# Side-chain swaps in a nanobody against ribosomal protein bL25

## The starting design

The starting design was a 113-residue nanobody (VHH), modelled against the L25 domain-containing large ribosomal subunit protein bL25.

Target sequence: MSTKIAAELRSDFGKGAARQARRDEKIPAVIYGQGSEPVHVLLPARETTLAIRGQAAAELILDIEGTERKVVVKDIQRDPLKQIVEHLDLLVAA

Starting nanobody: DVQLVESGGGLVQPGGSLRLSCAASESIVSLYTMAWYRQGPGEQRELVAVIFRNGGTYYADSVKGRFTISRDNAKNMVYLLMSNLRPEDTAVYYCNRPGRGPWGQGTQVTVSS

In silico complex, binder last:
């Protein structure tokens, strides 16, 4: 069962942007396989964390500014102390 | 701040092989997804290969089956093994963490008979 998650295109990078994303309860993620350039997005932290809990290679449906894209989670980066999801690497699925 | 230095480029004949290296100034290669990009003359920079922290990989269709990305966490190095090179692979190659800047100087690969 694929979970649908709203995704926000991201244009601001660096430690300040990452800290702001965490304060806004968002997880930075990168989507590979959509054209020649990776797509950078922010995902809602709570919904995303629940969707990937206990699922190796979880599948998600992202709503990227009105366009749906099916993706598979390829890597989950977690804070080793807090065990919160800090970053996701996603690959476009067929 | 972390610096990434690309090396290993050169002039090679079509069908030849090269191994590119990316040296990091700090022990960060195991902590992040790492990638190789390239930029040909008059072209935009494009993603070539990705290696995830768990060892999984992703390749652009144009290089799949010919290029292999790898890393050595103990040496803090990322590699790109390029085989069966074609003139279209001529470019400056860069390594970086996806979504990060600035870019290094890169390493030039020229494939010409």
């Amino acid at each position: 069962m694929s979970t649908k998650i709203a995704a926000e295109l991201r244009s601001d990078f660096g430690k300040g942007a990452a800290r702001q994303a965490r304060r806004d309860e968002k997880i930075p993620a990168v989507i590979y396989g959509q054209g020649s350039e990776p797509v950078h997005v922010l995902l809602p932290a709570r919904e995303t964390t629940l969707a990937i809990r206990g699922q190796a290679a979880a599948e998600l449906i992202l709503d990227i500014e009105g366009t749906e894209r099916k993706v598979v989670v390829k890597d989950i980066q977690r804070d080793p102390l807090k065990q919160i999801v800090e970053h996701l690497d996603l690959l476009v699925a067929a | 701040d972390v610096q990434l230095v690309e090396s290993g480029g050169g002039l090679v004949q079509p069908g030849g092989s090269l191994r590119l290296s990316c040296a990091a100034s700090e022990s960060i290669v195991s902590l992040y997804t790492m990638a190789w990009y390239r930029q040909g003359p008059g072209e935009q920079r494009e993603l070539v290969a990705v290696i995830f922290r768990n060892g999984g990989t992703y390749y652009a269709d144009s290089v799949k089956g010919r290029f292999t990305i790898s890393r050595d966490n103990a040496k803090n190095m990322v590699y790109l093994l390029m085989s069966n090179l074609r003139p279209e692979d001529t470019a400056v190659y860069y390594c970086n963490r996806p979504g990060r800047g600035p870019w290094g100087q890169g390493t030039q690969v020229t494939v010409s008979s």

Residues are numbered sequentially along each chain, without an antibody numbering scheme. All structures and outcomes described here were computed from models of the interface, and none was measured.

The nanobody lay across the target's strands, mainly through CDR2. Its F52 packed against target Y32, K74, D75 and D89, and its Y58 against target Y32, G33 and L91. Binder R53 formed a salt bridge with target D75, while binder N54 hydrogen-bonded to the backbone of target K74. From CDR1, T33 hydrogen-bonded to target D89. Binder V50 and P98 also rested on target Y32, and framework L47 met target S36 and P38.

## Round 1: R53→T and G101→R

Together, R53→T and G101→R greatly improved predicted binding, and the variant became the current lead. Threonine gave up the salt bridge to target D75 and the bond to the I76 backbone, but hydrogen-bonded to D75 through both side chain and backbone. A short hydroxyl side chain may suit this strand better than a long, flexible one. In CDR3, R101 packed on target F13, where glycine had made no lasting contact.

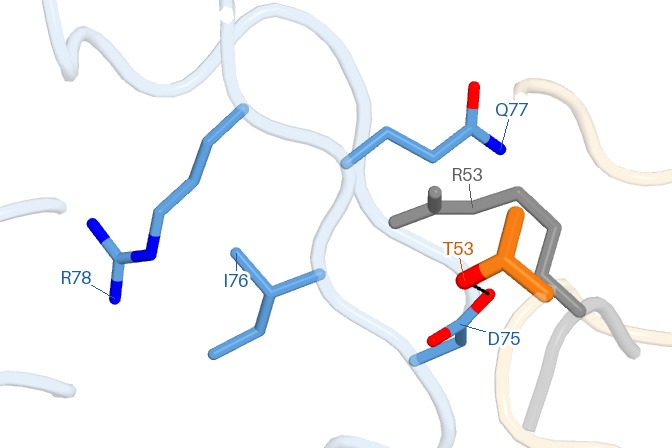
R53→T near target D75, I76, Q77 and R78, with the old side chain gray, the new one orange and target residues blue. Here and below, any dashes link polar atoms that lie close in one sampled model; the text goes by what most predictions agree on, which may be fewer bonds.

## Round 2: R101→G

The reversion R101→G was predicted to bind more weakly and was dropped. Glycine only grazed target F13, suggesting that arginine's long side chain earned its place against the aromatic ring. The loss was smaller than the preceding gain, so binder T53 probably contributed too.

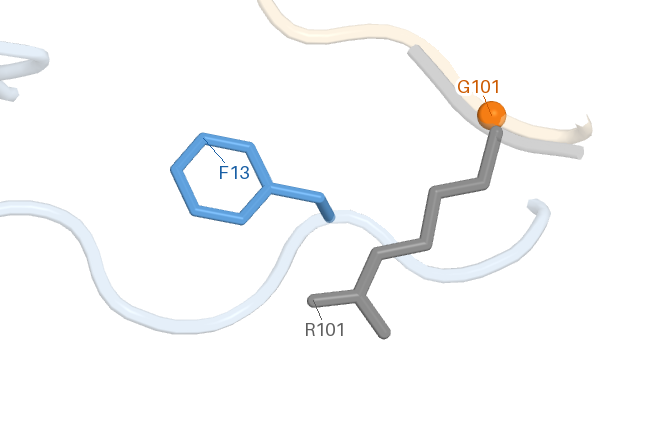
R101→G beside target F13.

## Round 3: Y58→I and G99→Y

Combining Y58→I with G99→Y was predicted to be highly damaging. In the current lead, binder Y58 packed on target Y32, G33 and L91 and hydrogen-bonded to the G33 backbone. Isoleucine retained only the Y32 contact. Tyrosine at 99 found no stable partner, whereas glycine had lain lightly against target R10, F13 and H40. Either swap could have been responsible.

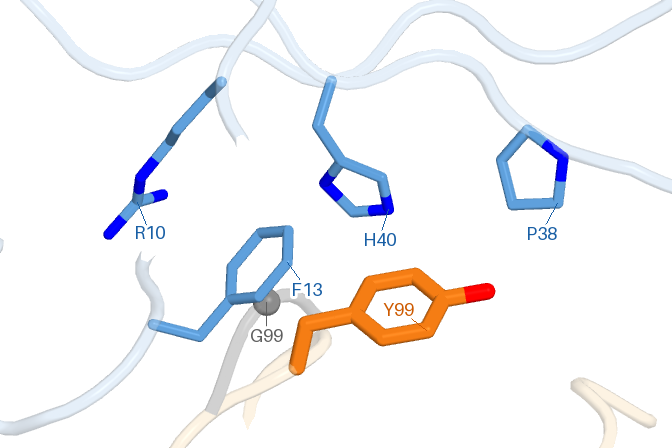
G99→Y with target R10, F13, P38 and H40.

## Round 4: P98→M

With P98→M alone, the nanobody was far less likely to bind, by the model. Proline had only brushed target V30, Y32 and H40, and the variant could not be placed reliably. Such light contacts explain little, but proline's ring restricts the backbone and may have held CDR3 in shape.

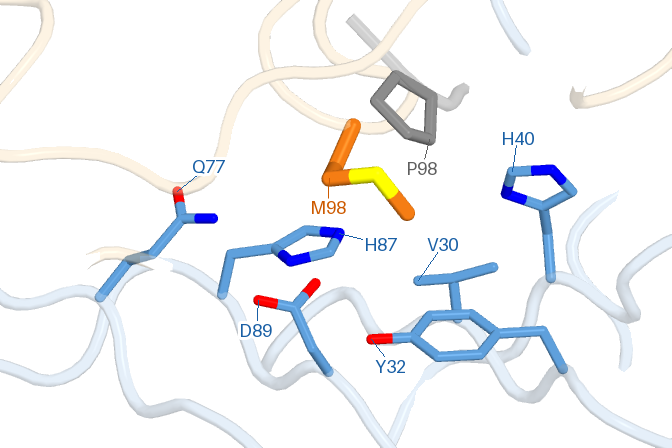
P98→M with target V30, Y32, H40, Q77, H87 and D89.

## Round 5: Y32→M and Y58→I

Predicted binding was sharply reduced by the binder swaps Y32→M and Y58→I. Binder position 32 remained at the fringe of target Q77 with either residue. The clearer change was at 58, where isoleucine again lost target G33 and L91, plausibly because it lacks tyrosine's reach and hydroxyl.

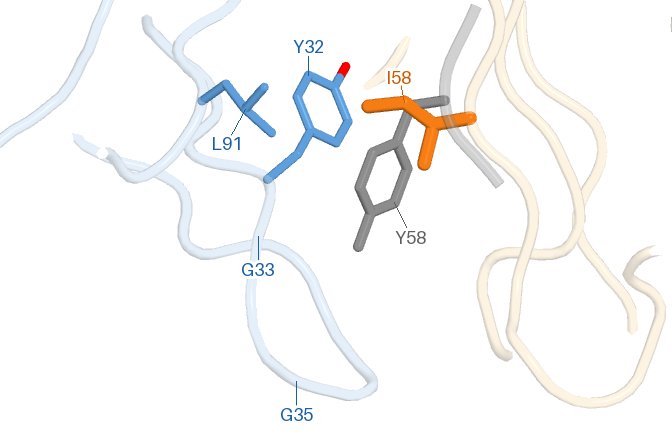
Y58→I with target Y32, G33, G35 and L91.

## Round 6: G99→N, R100→P and R101→A

The CDR3 swaps G99→N, R100→P and R101→A were predicted to be strongly deleterious. Alanine lost the packing on target F13, which P100 took over, and N99 merely skimmed target H40. The whole nanobody shifted, and its T33 lost the hydrogen bond to target Q77 and its packing on D89. Covering F13 from another position was evidently not enough.

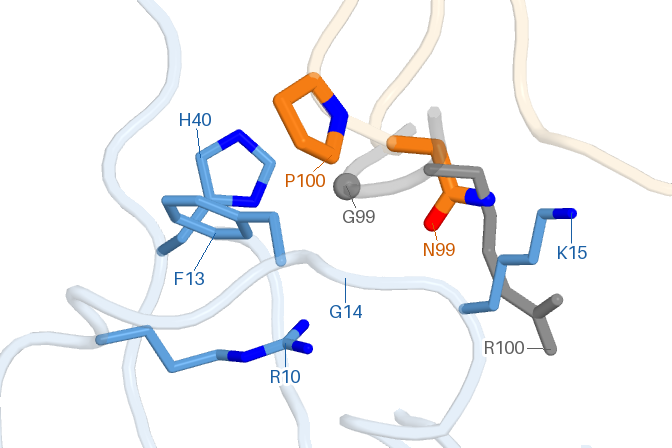
G99→N and R100→P with target R10, F13, G14, K15 and H40.

## Round 7: T33→N, G99→Y and R100→K

A variant carrying T33→N, G99→Y and R100→K was predicted to bind much more weakly. It had no dependable pose from which to read new contacts. Binder T33 had hydrogen-bonded to target Q77 and D89, while R100 had no regular partner. Disturbing the threonine or replacing the glycine could each account for the result.

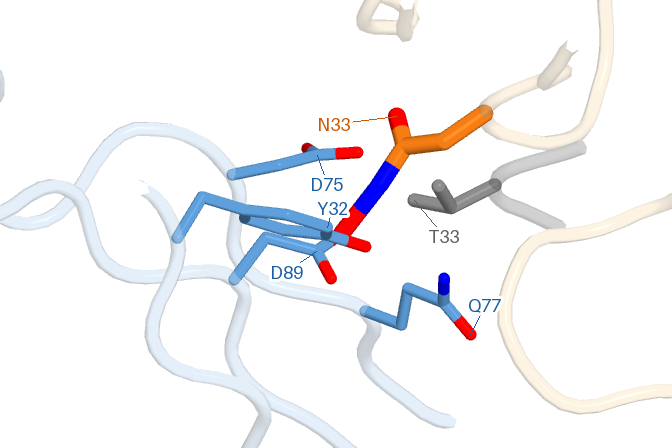
T33→N with target Y32, D75, Q77 and D89.

## Round 8: Y58→H and G99→K

Pairing Y58→H with G99→K markedly reduced predicted binding. The model settled on no convincing arrangement. Histidine is shorter than the tyrosine that had spanned target Y32, G33 and L91, and lysine put a positive charge where glycine had approached target R10, but their effects could not be separated.

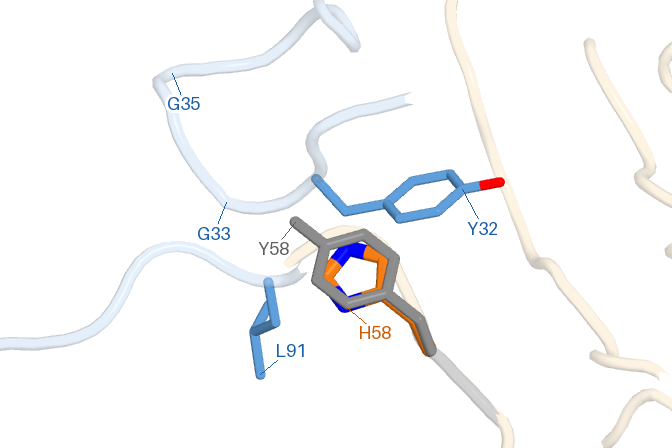
Y58→H near target Y32, G33, G35 and L91, with the variant laid onto the current lead's pose.

## Round 9: Y32→I and Y58→V

Binder swaps Y32→I and Y58→V made binding much less likely, by the model. Position 32 still made only glancing contact with target Q77. Valine at 58, like isoleucine, held target Y32 but lost G33 and L91, suggesting that hydrophobicity alone did not satisfy this site.

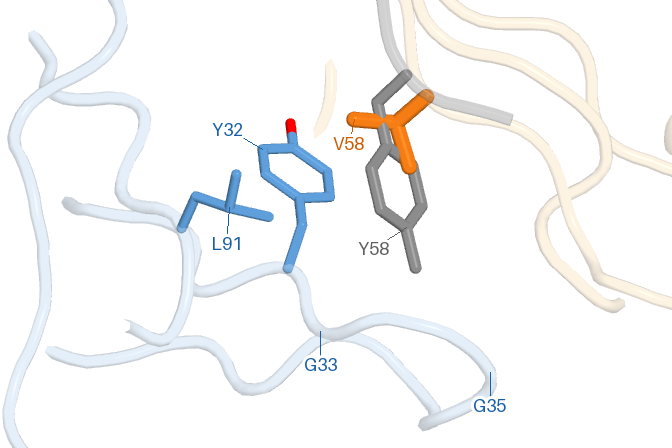
Y58→V with target Y32, G33, G35 and L91.

## Round 10: F52→L and R101→L

Introducing F52→L and R101→L was predicted to be severely damaging. The pose became uncertain. Both swaps altered established packing, that of binder F52 amid target Y32, K74, D75 and D89 and that of binder R101 on target F13. Leucine may have supplied neither the flat face of the first nor the length of the second.

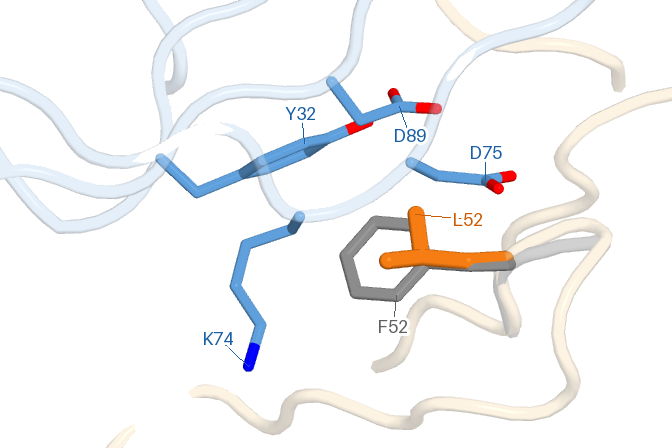
F52→L near target Y32, K74, D75 and D89, with the variant laid onto the current lead's pose.

## Round 11: I28→F, M34→N and R100→E

The combination of I28→F, M34→N and R100→E was predicted to be beneficial and became the current lead. Binder positions 28 and 34 made no sustained target contact before or after, and E100 just reached target A18. Elsewhere, binder N54 gained a hydrogen bond to target D75 and the G99 backbone gained one to target R10, while binder T33 and T53 lost contacts with Q77. An acid may suit the neighbourhood of target R10 and K15 better than arginine, although no swap was isolated.

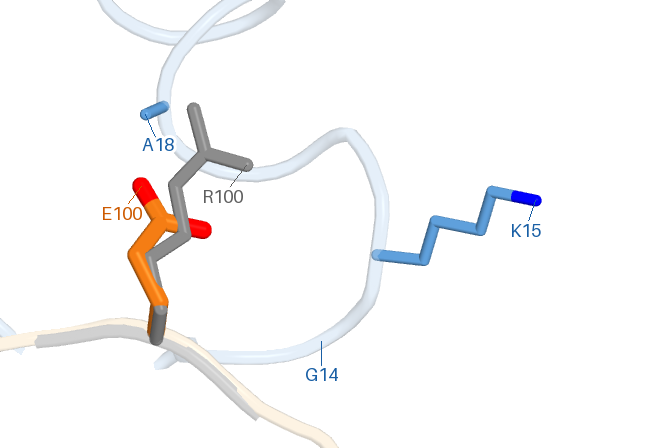
R100→E with target G14, K15 and A18.

## Round 12: L31→F

L31→F in CDR1 further improved predicted binding and was carried forward. Both side chains lay at the margin of target Q77, so direct contact did not explain the gain. The new bonds arose in CDR3, between the backbones of binder G99 and target G14, and from binder E100 to the backbone of target K15. The ring may have acted indirectly on how the loops sat.

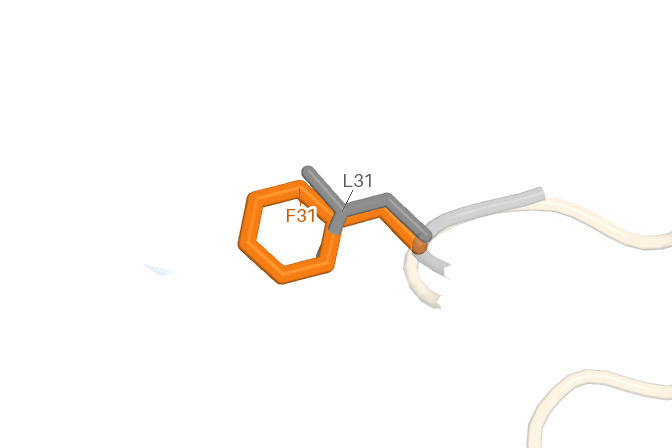
L31→F, with no target residue close enough to be drawn.

## Round 13: Y58→H

On its own, Y58→H was predicted to be deleterious. Histidine kept the packing on target Y32 but lost L91 and G33, including the hydrogen bond. This isolated swap supported the inference that the site needed tyrosine's full length, and that a smaller ring was insufficient.

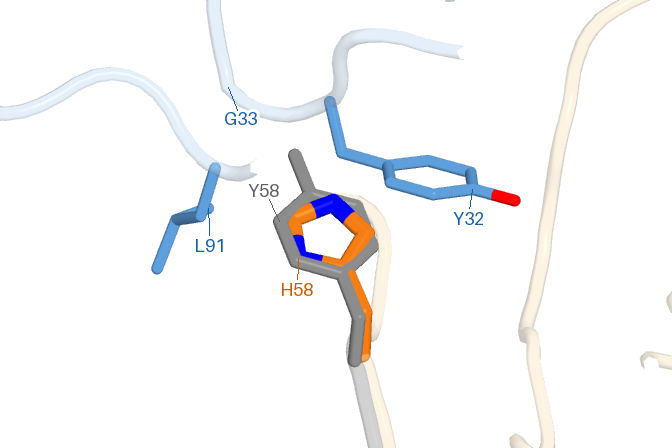
Y58→H with target Y32, G33 and L91.

## Round 14: G99→Q

The G99→Q variant was predicted to bind more weakly than the current lead. Glutamine packed on target H87 and its backbone bonded to target R10, but the backbone link to target G14 disappeared, as did binder N54's bonds to target D75. Glycine's small size and flexibility may have let both loops seat together.

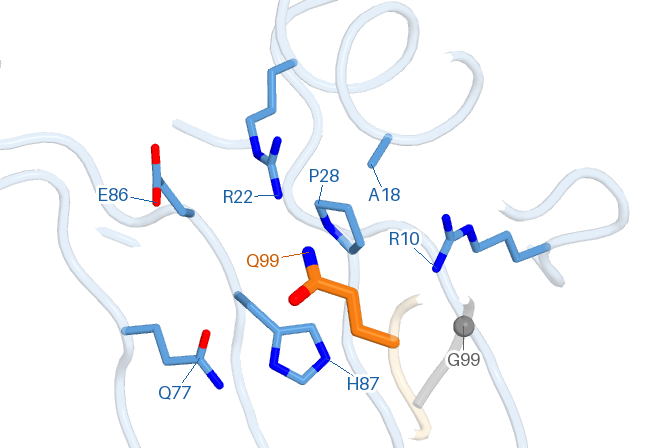
G99→Q with target R10, A18, R22, P28, Q77, E86 and H87.

## Round 15: F31→K and E100→Y

F31→K together with E100→Y reduced predicted binding. Lysine stayed peripheral to target Q77, and tyrosine lost glutamate's bond to the target K15 backbone without finding another partner. The bonds from binder G99 to target G14 and from binder N54 to target D75 also went, and renewed contacts with Q77 apparently did not compensate.

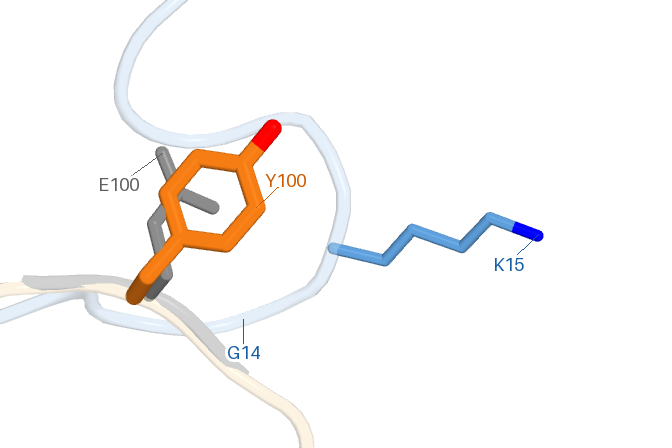
E100→Y with target G14 and K15.

## Round 16: N54→Y, Y58→F and G99→R

The swaps N54→Y, Y58→F and G99→R left the nanobody far less likely to bind, by the model. The pose moved, and all three positions lost hydrogen bonds. Binder Y54 gave up those to target K74 and D75. F58, lacking the hydroxyl, retained only packing on target L91, and R99 exchanged the bond to target G14 for packing on H87. No single loss could be blamed.

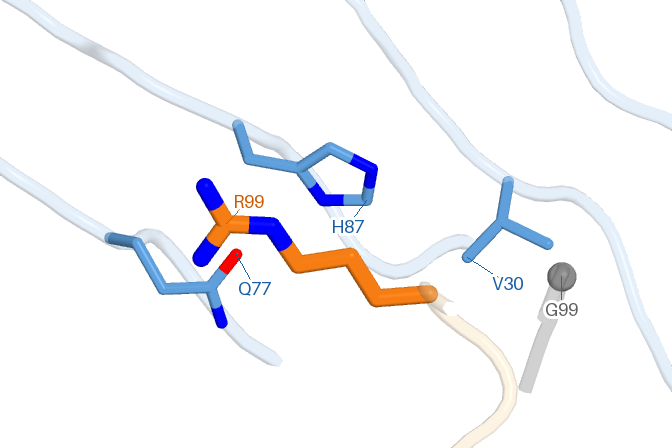
G99→R near target V30, Q77 and H87, with the previous binder laid onto the new pose.

## Round 17: F52→Q and T53→S

Predicted binding was heavily reduced with F52→Q and T53→S. No trustworthy pose emerged. Serine preserves a hydroxyl that could bond to target D75, whereas glutamine removes the ring that packed on target Y32, K74, D75 and D89. The swap at 52 was therefore the likelier cause, though it was not tested alone.

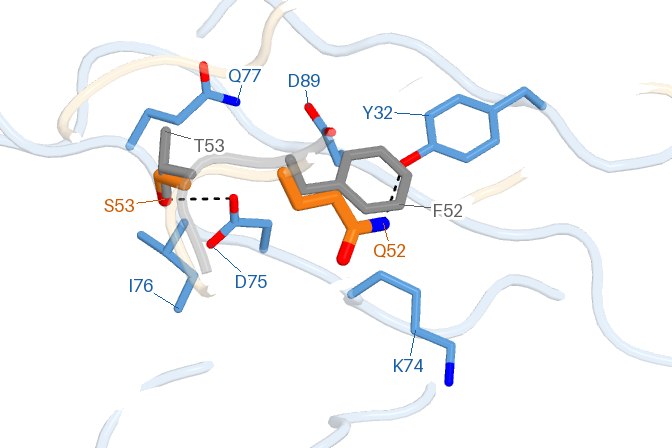
F52→Q and T53→S with target Y32, K74, D75, I76, Q77 and D89.

## Round 18: G99→E and R101→G

Making G99→E alongside R101→G was predicted to be very damaging. Glutamate nevertheless kept the backbone bond to target G14, formed a salt bridge with R10, hydrogen-bonded to H87 and packed on P28, V30 and H40. Meanwhile, binder G101 lost target F13, and binder E100 lost its bond to target K15. The added contacts may have been offset by these losses and by the cost of burying a charge.

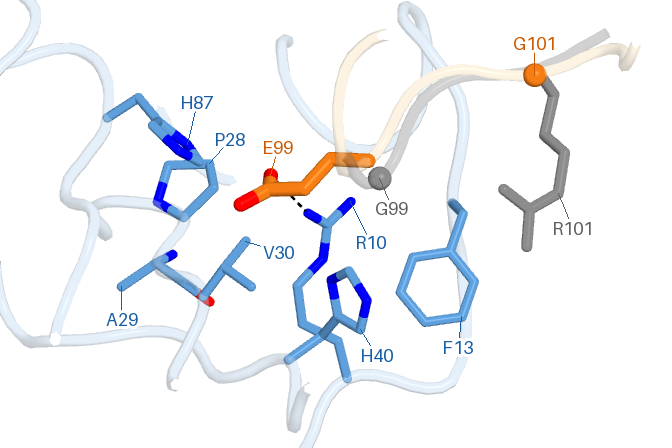
G99→E and R101→G with target R10, F13, P28, A29, V30, H40 and H87.

## The final design

The best design was that of round 12, carrying I28→F, L31→F, M34→N, R53→T, R100→E and G101→R. It had a confidently modelled interface and was predicted to bind much more tightly than the start.

Final nanobody: DVQLVESGGGLVQPGGSLRLSCAASESFVSFYTNAWYRQGPGEQRELVAVIFTNGGTYYADSVKGRFTISRDNAKNMVYLLMSNLRPEDTAVYYCNRPGERPWGQGTQVTVSS

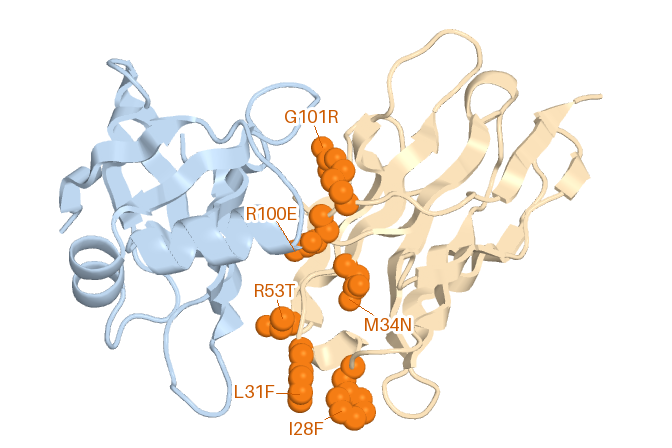
The final complex, with the target pale blue, the binder pale orange and side chains that differ from the start as orange spheres.

## What the target wants from a binder

The predictions favor aromatic packing around target Y32, with phenylalanine at binder 52 and tyrosine at 58, the latter reaching target L91 and the G33 backbone. Beside these, they favor short polar side chains: T33 for target Q77 and D89, T53 for target D75, and N54 for target K74 and D75.

In CDR3, the preferred arrangement is proline at 98, glycine at 99 against the target G14 backbone, glutamate at 100 by the K15 backbone, and arginine at 101 on target F13. Phenylalanine at binder 31 appears to help indirectly, while the contributions of F28 and N34 remain unresolved.

The predictions argue against shortening binder 58 or 101, removing the ring at 52, or replacing P98. They also disfavor a side chain at 99, even one that adds contacts, although only glutamine was tested there alone.